Sequence changes in a minibinder against the peptidoglycan-associated lipoprotein Pal

Target, Pal from Pseudomonadota: MTLKNAPTIAEAFRGTGCILMTGLILATATACARRPVTSAVPDGREAAASATGLAGNTIVASGTALPGTAQDFIVNVGDRVYFDLDSYRISPEAFSRLDAQALWLQQYPQVLVRIEGNADERGTREYNLALGARRAESIRSYLVNRGVPAARIDTISFGKERPIAFGATEDSFAQNRNGHTAIVAGAR

Starting binder: SYYTEDEEKIYEMADELAELLKEGKVEEAEEYFERMFEENGFPEDDGRYAYDQMRDIFEALKKRYA

Computed backbone of the complex, before any changes:
């Protein structure tokens, strides 16, 4: 009898619908313990600060990213794909970009990536953490099917904690429903 | 700007599952998950809240906490 707490949990589930806003504090603390990766390496940008002036170095051509660099991946391939609300399915619009990511990763076999799953602000922190994890896994599975070894691909979910667009508009929500293929090592 | 009733149930279910998992109560979390679908009649295979999709969400929570 005491092992059957489903009605109490169901009542708490319904009754805490408004109260869940306070429960998000606990989930936020747990999510905040994860490492952010956005500040891992300030490559190339600071080293090139003085070299772009008059110097005829072949490294810095205006508007051109060097092959095999993280900037090459971001600019020439594209590092984000987008999802519909509450979905972790790879949409047909994302196929060509993910195919290009897979080909790029095969050209530069030393590169390691982390797929970062993200959600828009709607929903609770735990739901969005789980949804982000499924989005990242969907992308990982796609890249593995395209020939990228699983050992080169890590995944993480940021849930709704890493928005790239702000405001309660569908345009902002759509941008925040994404999976981000972040280079973490091996790029030139 | 606010959740529908079904959205609120789904979002709150994820939070309760997470709480049970954090306490190591994996079997209780499984029983709660199944009862939520039995009691609330969530649409199965209807897209956003289908049983298989929410099972995938629950499995992601298990990987995180269990």
């Amino acid at each position: 009898m005491t092992l059957k707490n489903a009605p109490t949990i169901a009542e708490a589930f319904r009754g805490t619908g408004c109260i869940l806003m306070t429960g998000l504090i606990l989930a936020t603390a747990t999510a905040c313990a994860r490492r952010p990766v956005t500040s891992a390496v300030p490559d190339g940008r600071e080293a090139a600060a003085s070299a772009t002036g008059l110097a005829g170095n072949t490294i810095v051509a205006s508007g051109t990213a060097l092959p095999g660099t993280a900037q090459d991946f971001i600019v020439n391939v594209g590092d984000r794909v987008y999802f519909d609300l509450d979905s972790y399915r790879i949409s047909p619009e994302a196929f060509s970009r993910l195919d290009a990511q897979a080909l790029w990763l095969q050209q530069y076999p030393q590169v390691l990536v982390r797929i970062e799953g993200n959600a828009d602000e709607r929903g609770t922190r735990e739901y969005n953490l789980a949804l982000g994890a499924r989005r990242a896994e969907s992308i990982r599975s796609y890249l593995v099917n395209r020939g990228v070894p699983a050992a080169r691909i890590d995944t993480i979910s940021f849930g709704k904690e890493r928005p790239i667009a702000f405001g309660a508009t569908e345009d902002s929500f759509a941008q925040n429903r994404n999976g981000h293929t972040a280079i973490v090592a091996g790029a030139r | 700007s606010y959740y529908t009733e079904d959205e609120e149930k789904i979002y709150e279910m994820a939070d309760e599952l997470a709480e049970l998992l954090k306490e190591g109560k994996v079997e209780e979390a499984e029983e709660y998950f199944e009862r939520m679908f039995e009691e609330n009649g969530f649409p199965e295979d209807d897209g956003r809240y289908a049983y298989d999709q929410m099972r995938d969400i629950f499995e992601a929570l298990k990987k995180r906490y269990a």

All structures and outcomes described here were predicted by computation, and none was checked by experiment.

Trial 1. E8R/E38D was predicted to strengthen binding over the starting design and became the current lead. Neither binder position, in helices 1 and 2 respectively, made steady contact with Pal before or after. The binder shifted and its Tyr3 left Pal Arg122, but the contacts did not explain the gain.

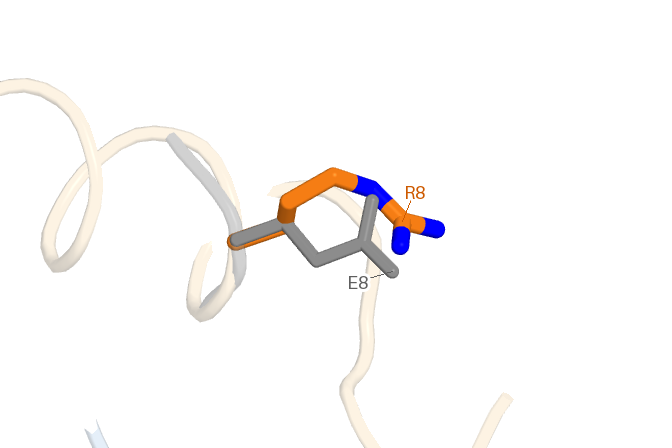
E8R, with the old side chain gray and the new one orange; target residues, otherwise blue, were too distant to draw. Here and below, any dashes link polar atoms that lie close in one sampled model; some don't hold up in repeat predictions, and the text doesn't count them.

Trial 2. Y3E/Q53M/R64A was inferior to the current lead by the score and was dropped. Loop residue Tyr3 had hydrogen-bonded to the backbone of Pal Gly123, whereas Glu3 made no lasting contact. In helix 3, Met53 and Ala64 only grazed Pal Tyr88 and Leu129, against which their predecessors had packed. Any of these losses could have contributed.

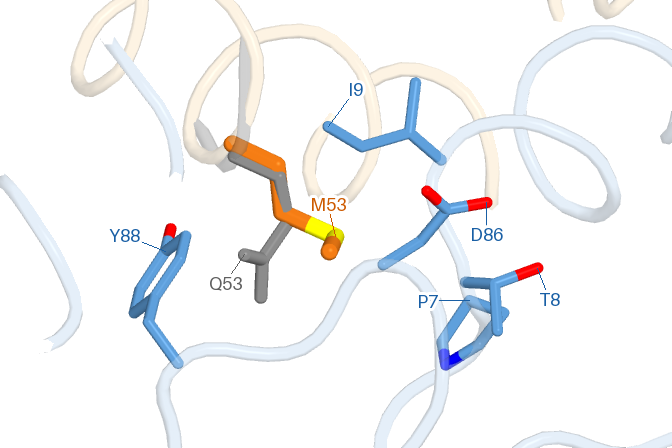
Q53M, with the old binder laid onto the new pose, near Pal Pro7, Thr8, Ile9, Asp86 and Tyr88.

Trial 3. With E7M/P43T/R64I, computed binding went up, and all three changes were carried forward. Binder Glu7 had lain near Pal Asp86, and binder Arg64 near Pal Arg125. The neutral replacements removed both like-charge pairings, a plausible source of the gain, while Ile64 kept the packing against Pal Leu129. Loop position 43 remained outside the interface.

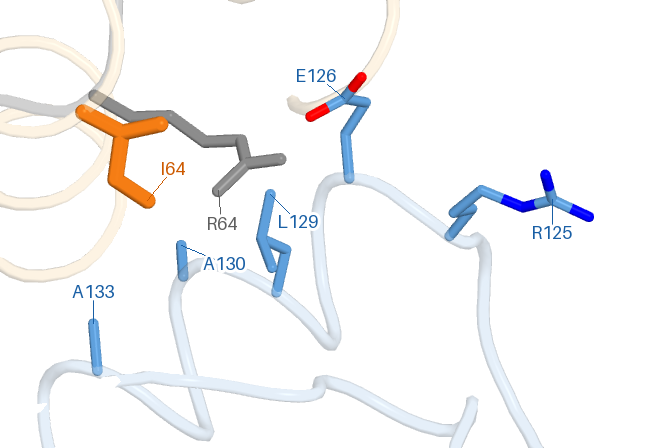
R64I beside Pal Arg125, Glu126, Leu129, Ala130 and Ala133.

Trial 4. D15Q/A60V was predicted to destabilize the complex and was not kept. In helix 1, Gln15 lost the hydrogen bond that Asp15 had made to Pal Thr124, along with its contact with Pal Glu126. Val60 touched Pal Ala130 and Arg134 as alanine had, but the binder moved and its Tyr65 lost a hydrogen bond to Pal Glu126. Either larger side chain may have disturbed the fit.

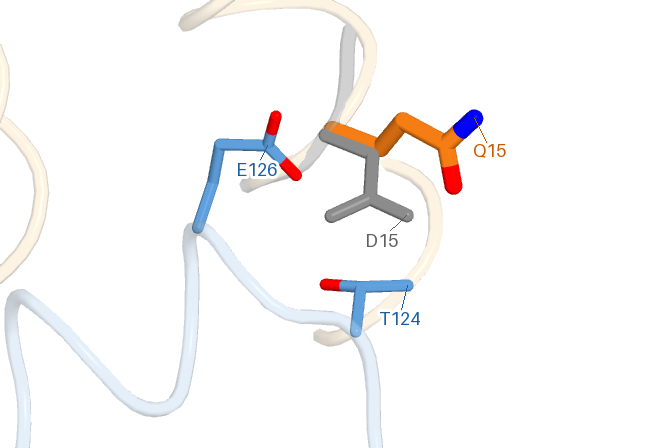
D15Q, with the old binder laid onto the new pose, near Pal Thr124 and Glu126.

Trial 5. I10V/Q53L/L61Q was predicted to be tolerated, with no clear gain, so the current lead stood. Binder Val10 made fuller contact with Pal Tyr127. Leu53 still met Pal Tyr88 but lacked glutamine's hydrogen bond to the backbone of Pal Asp86, and Gln61 only brushed Pal Ala130. These and other gains and losses apparently cancelled.

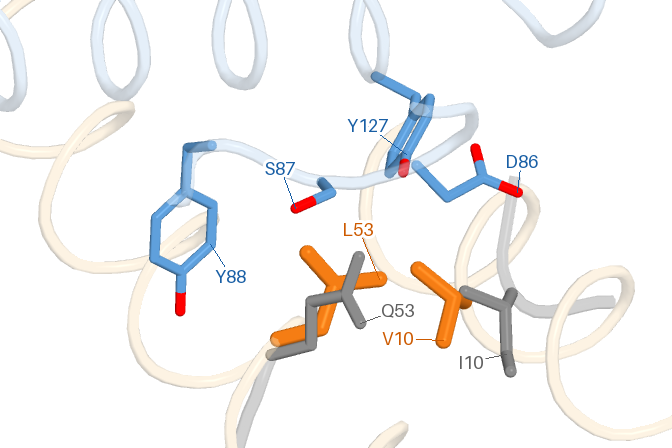
Q53L and I10V with Pal Asp86, Ser87, Tyr88 and Tyr127.

Trial 6. T4S/R48P was predicted to stabilize the complex, and this variant became the current lead. Both positions lay in binder loops. Arg48 had no steady partner in the preceding lead, whereas Pro48 rested against Pal Asp86; position 4 had none in either form. Proline may have helped through this contact or by stiffening its loop, although it was not tested alone.

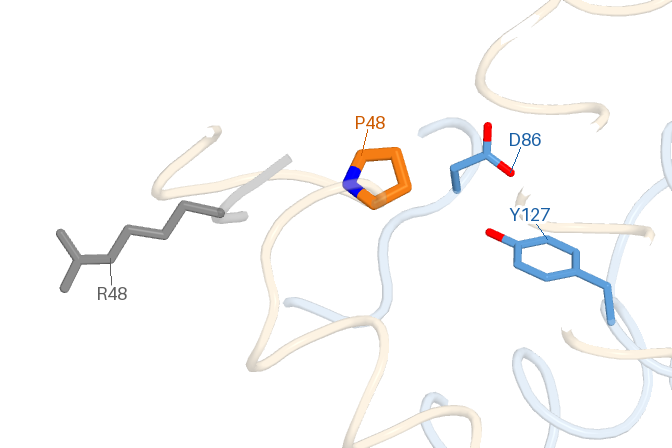
R48P, with the old binder laid onto the new pose, near Pal Asp86 and Tyr127.

Trial 7. D45E/Q53H was far inferior by the score and was discarded. Binder Asp45 had made no steady contact, while Gln53 had lain against Pal Tyr88. The variant could not be placed reliably on the target, so its contacts offered no explanation.

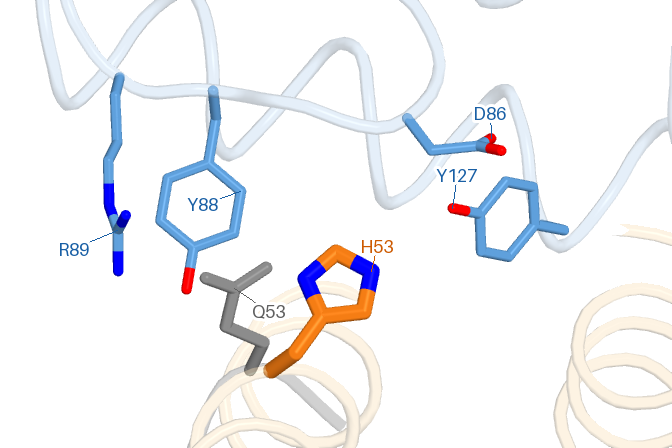
Q53H, with the variant laid onto the earlier pose, near Pal Asp86, Tyr88, Arg89 and Tyr127.

Trial 8. D15E/Y65M left computed binding about unchanged and was not adopted. Binder Glu15 and Met65 still touched Pal Thr124 and Glu126, respectively, but without the former hydrogen bonds. New packing of binder Tyr3 and Met7 against Pal Arg122, and of Met7 against Pal Leu85, may have compensated.

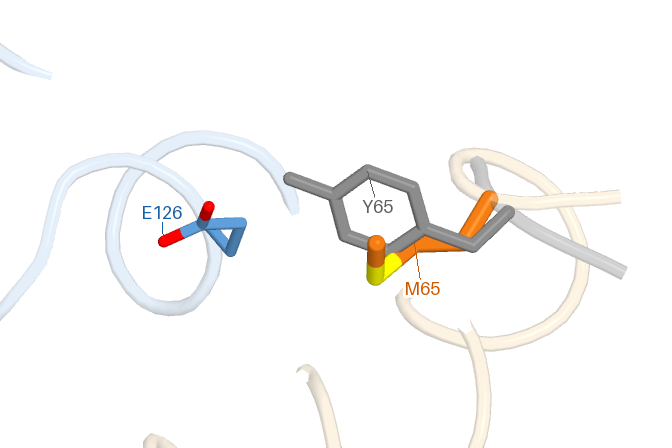
Y65M, with the old binder laid onto the new pose, beside Pal Glu126.

Trial 9. E30D/D45E was predicted to weaken binding, and the current lead was retained. Both changes preserved charge, at helix 2 and loop positions that did not engage Pal. The binder nevertheless shifted, separating its Tyr2 from Pal Arg122 and its Pro48 from Pal Asp86, which suggested an indirect effect.

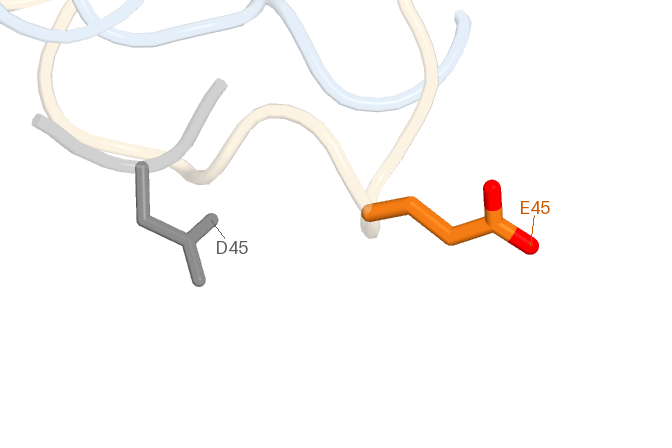
D45E, with the old binder laid onto the new pose and no Pal residue near enough to draw.

Trial 10. Computed binding went down with D52E/Q53H, which was set aside. In helix 3, Glu52 lost the marginal contact that Asp52 had made with Pal Tyr88. His53 stayed against that ring and added a hydrogen bond to Pal Tyr127, so the contacts did not readily account for the decline.

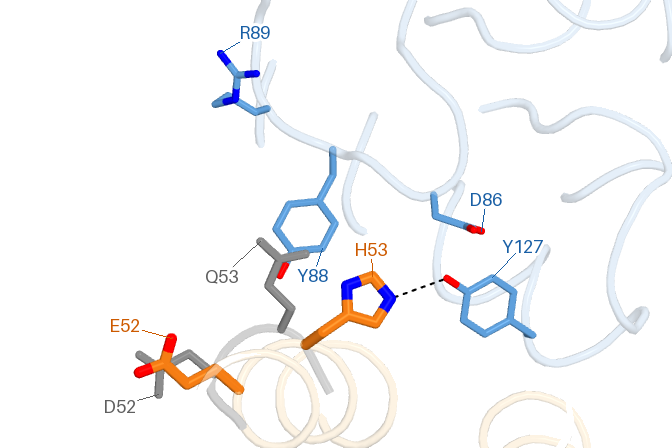
Q53H and D52E with Pal Asp86, Tyr88, Arg89 and Tyr127.

Trial 11. E30D/Q53H was predicted to be damaging and was not kept. Binder His53 again hydrogen-bonded to Pal Tyr127, Asp30 made no steady contact, and binder Tyr2 parted from Pal Arg122. All three variants containing His53 had fallen behind, suggesting that histidine suited this site poorly, though it always came with another change.

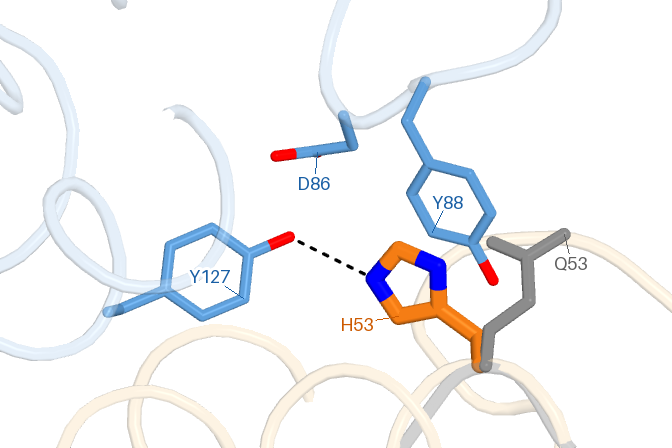
Q53H, with the old binder laid onto the new pose, near Pal Asp86, Tyr88 and Tyr127.

Trial 12. A18L/P48R was predicted to destabilize the complex greatly and was rejected. No dependable binding arrangement emerged. Binder Ala18, in helix 1, had sat against Pal Glu126, and Pro48 against Pal Asp86. Since earlier leads had accommodated Arg48, crowding by Leu18 was a reasonable suspect, possibly compounded by the loss of proline.

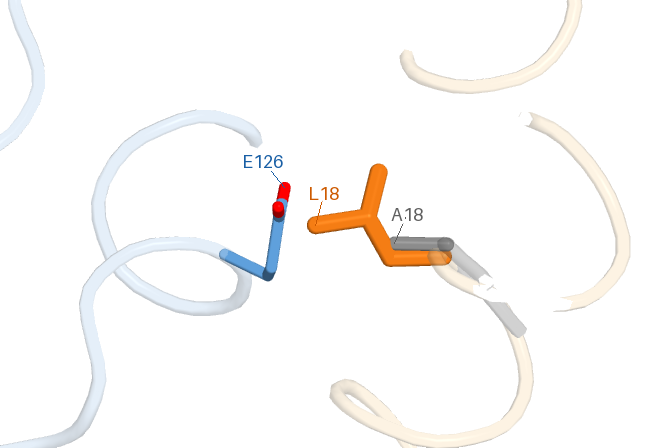
A18L, with the variant laid onto the earlier pose, beside Pal Glu126.

Trial 13. M7V/D56V was inferior by the score, leaving the current lead in place. The shorter Val7 no longer reached Pal Tyr127. In helix 3, Val56 preserved packing with Pal Tyr88 and Arg134 but could form neither aspartate's hydrogen bond to the former nor its salt bridge to the latter. Hydrogen bonds gained elsewhere apparently did not make up the difference.

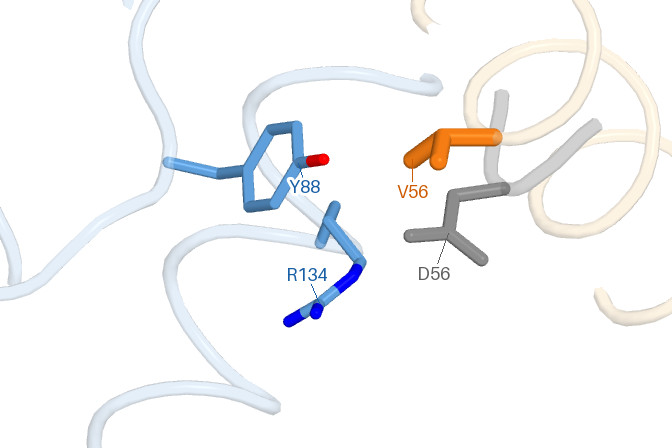
D56V with Pal Tyr88 and Arg134.

Trial 14. Computed binding went down sharply with I57V/A60S, and neither change was kept. In helix 3, Ile57 had spanned Pal Tyr127, Ala130 and Leu131, and Ala60 had met Pal Ala130 and Arg134. Each replacement touched only Ala130. Shortening one side chain and making its neighbour polar probably eroded a central hydrophobic patch.

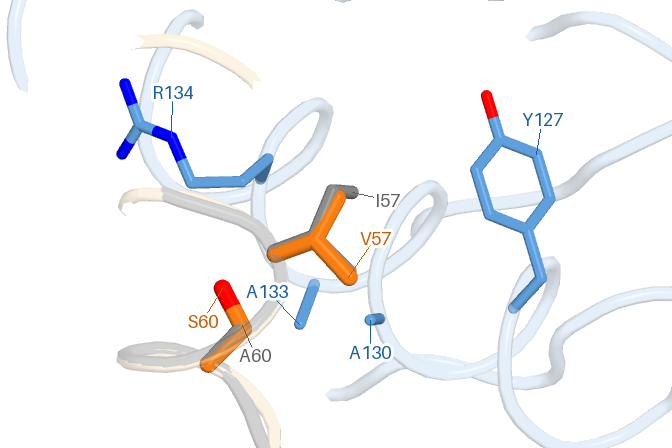
I57V and A60S, with the old binder laid onto the new pose, near Pal Tyr127, Ala130, Ala133 and Arg134.

Trial 15. D15L/D56K was predicted to be severely damaging and was discarded. The variant's position on Pal was uncertain, so only the former contacts could inform an explanation. Leucine could not reproduce the hydrogen bond from binder Asp15 to Pal Thr124, and Lys56 would bring a positive charge toward Pal Arg134 in place of a salt bridge.

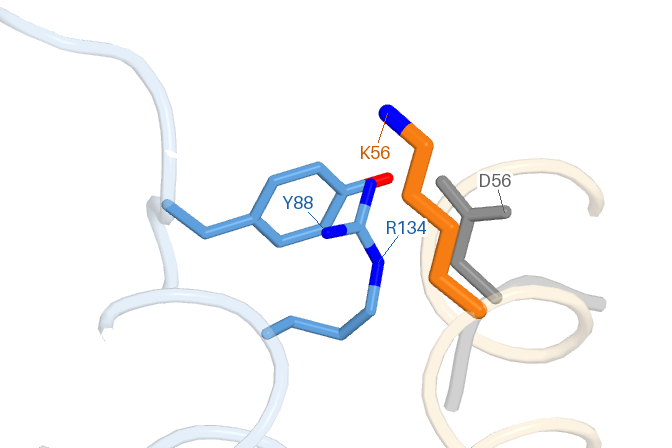
D56K, with the variant laid onto the earlier pose, near Pal Tyr88 and Arg134.

Trial 16. Y11W/K22M was predicted to weaken binding greatly and was not adopted. In helix 1, Trp11 kept tyrosine's contacts with Pal Gly123, Thr124 and Tyr127, adding one with Pal Arg122 and a backbone hydrogen bond to Thr124. Met22 lost the salt bridge that Lys22 had made with Pal Glu126. That loss was the more visible explanation, but a cost from the bulkier tryptophan could not be excluded.

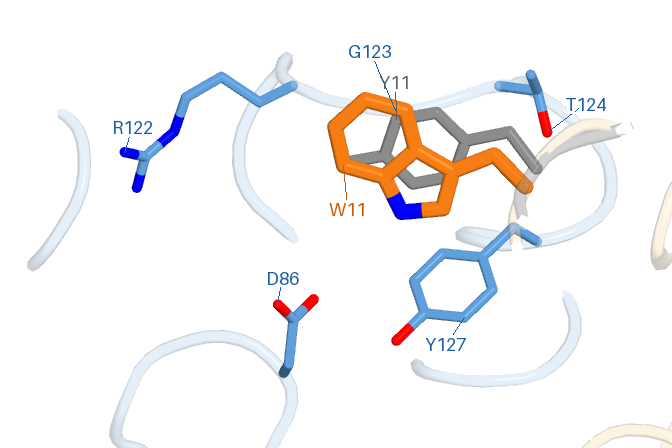
Y11W, with the old binder laid onto the new pose, near Pal Asp86, Arg122, Gly123, Thr124 and Tyr127.

The best design was the lead from trial 6, which carried T4S/E7M/E8R/E38D/P43T/R48P/R64I. It was far superior to the starting binder by the score, and its interface was predicted with confidence.

Final binder: SYYSEDMRKIYEMADELAELLKEGKVEEAEEYFERMFDENGFTEDDGPYAYDQMRDIFEALKKIYA

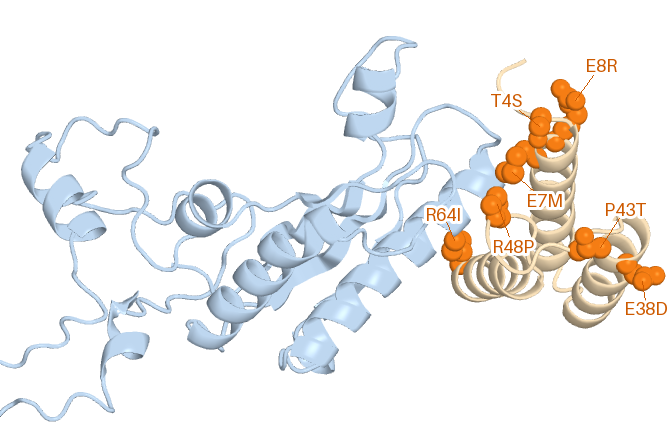
The final complex, with Pal pale blue, the binder pale orange and the side chains that differ from the start as orange spheres.

Overall, the predictions favored a hydrophobic face against the Pal helix bearing Tyr127, Leu129, Ala130 and Leu131. Binder Met7, Ile10, Tyr11 and Ala14 gathered around Tyr127, while Ile57, Ala60, Leu61 and Ile64 followed the helix. Isoleucine at position 57 and small alanines at 18 and 60 appeared preferable, although every preference was inferred from combined changes.

Around this face, the favored binder paired Asp56 with Pal Tyr88 and Arg134, and Lys22 with Pal Glu126, while Pro48 and Gln53 met the Pal loop at Asp86 and Tyr88. Hydrogen bonds from binder Asp15 and Tyr65 seemed replaceable when other packing formed. The predictions argued against an acid at binder position 7 near Pal Asp86, a base at 64 near Pal Arg125, histidine at 53, reduced hydrophobic contact at 57, and removal of the salt bridges at 22 and 56.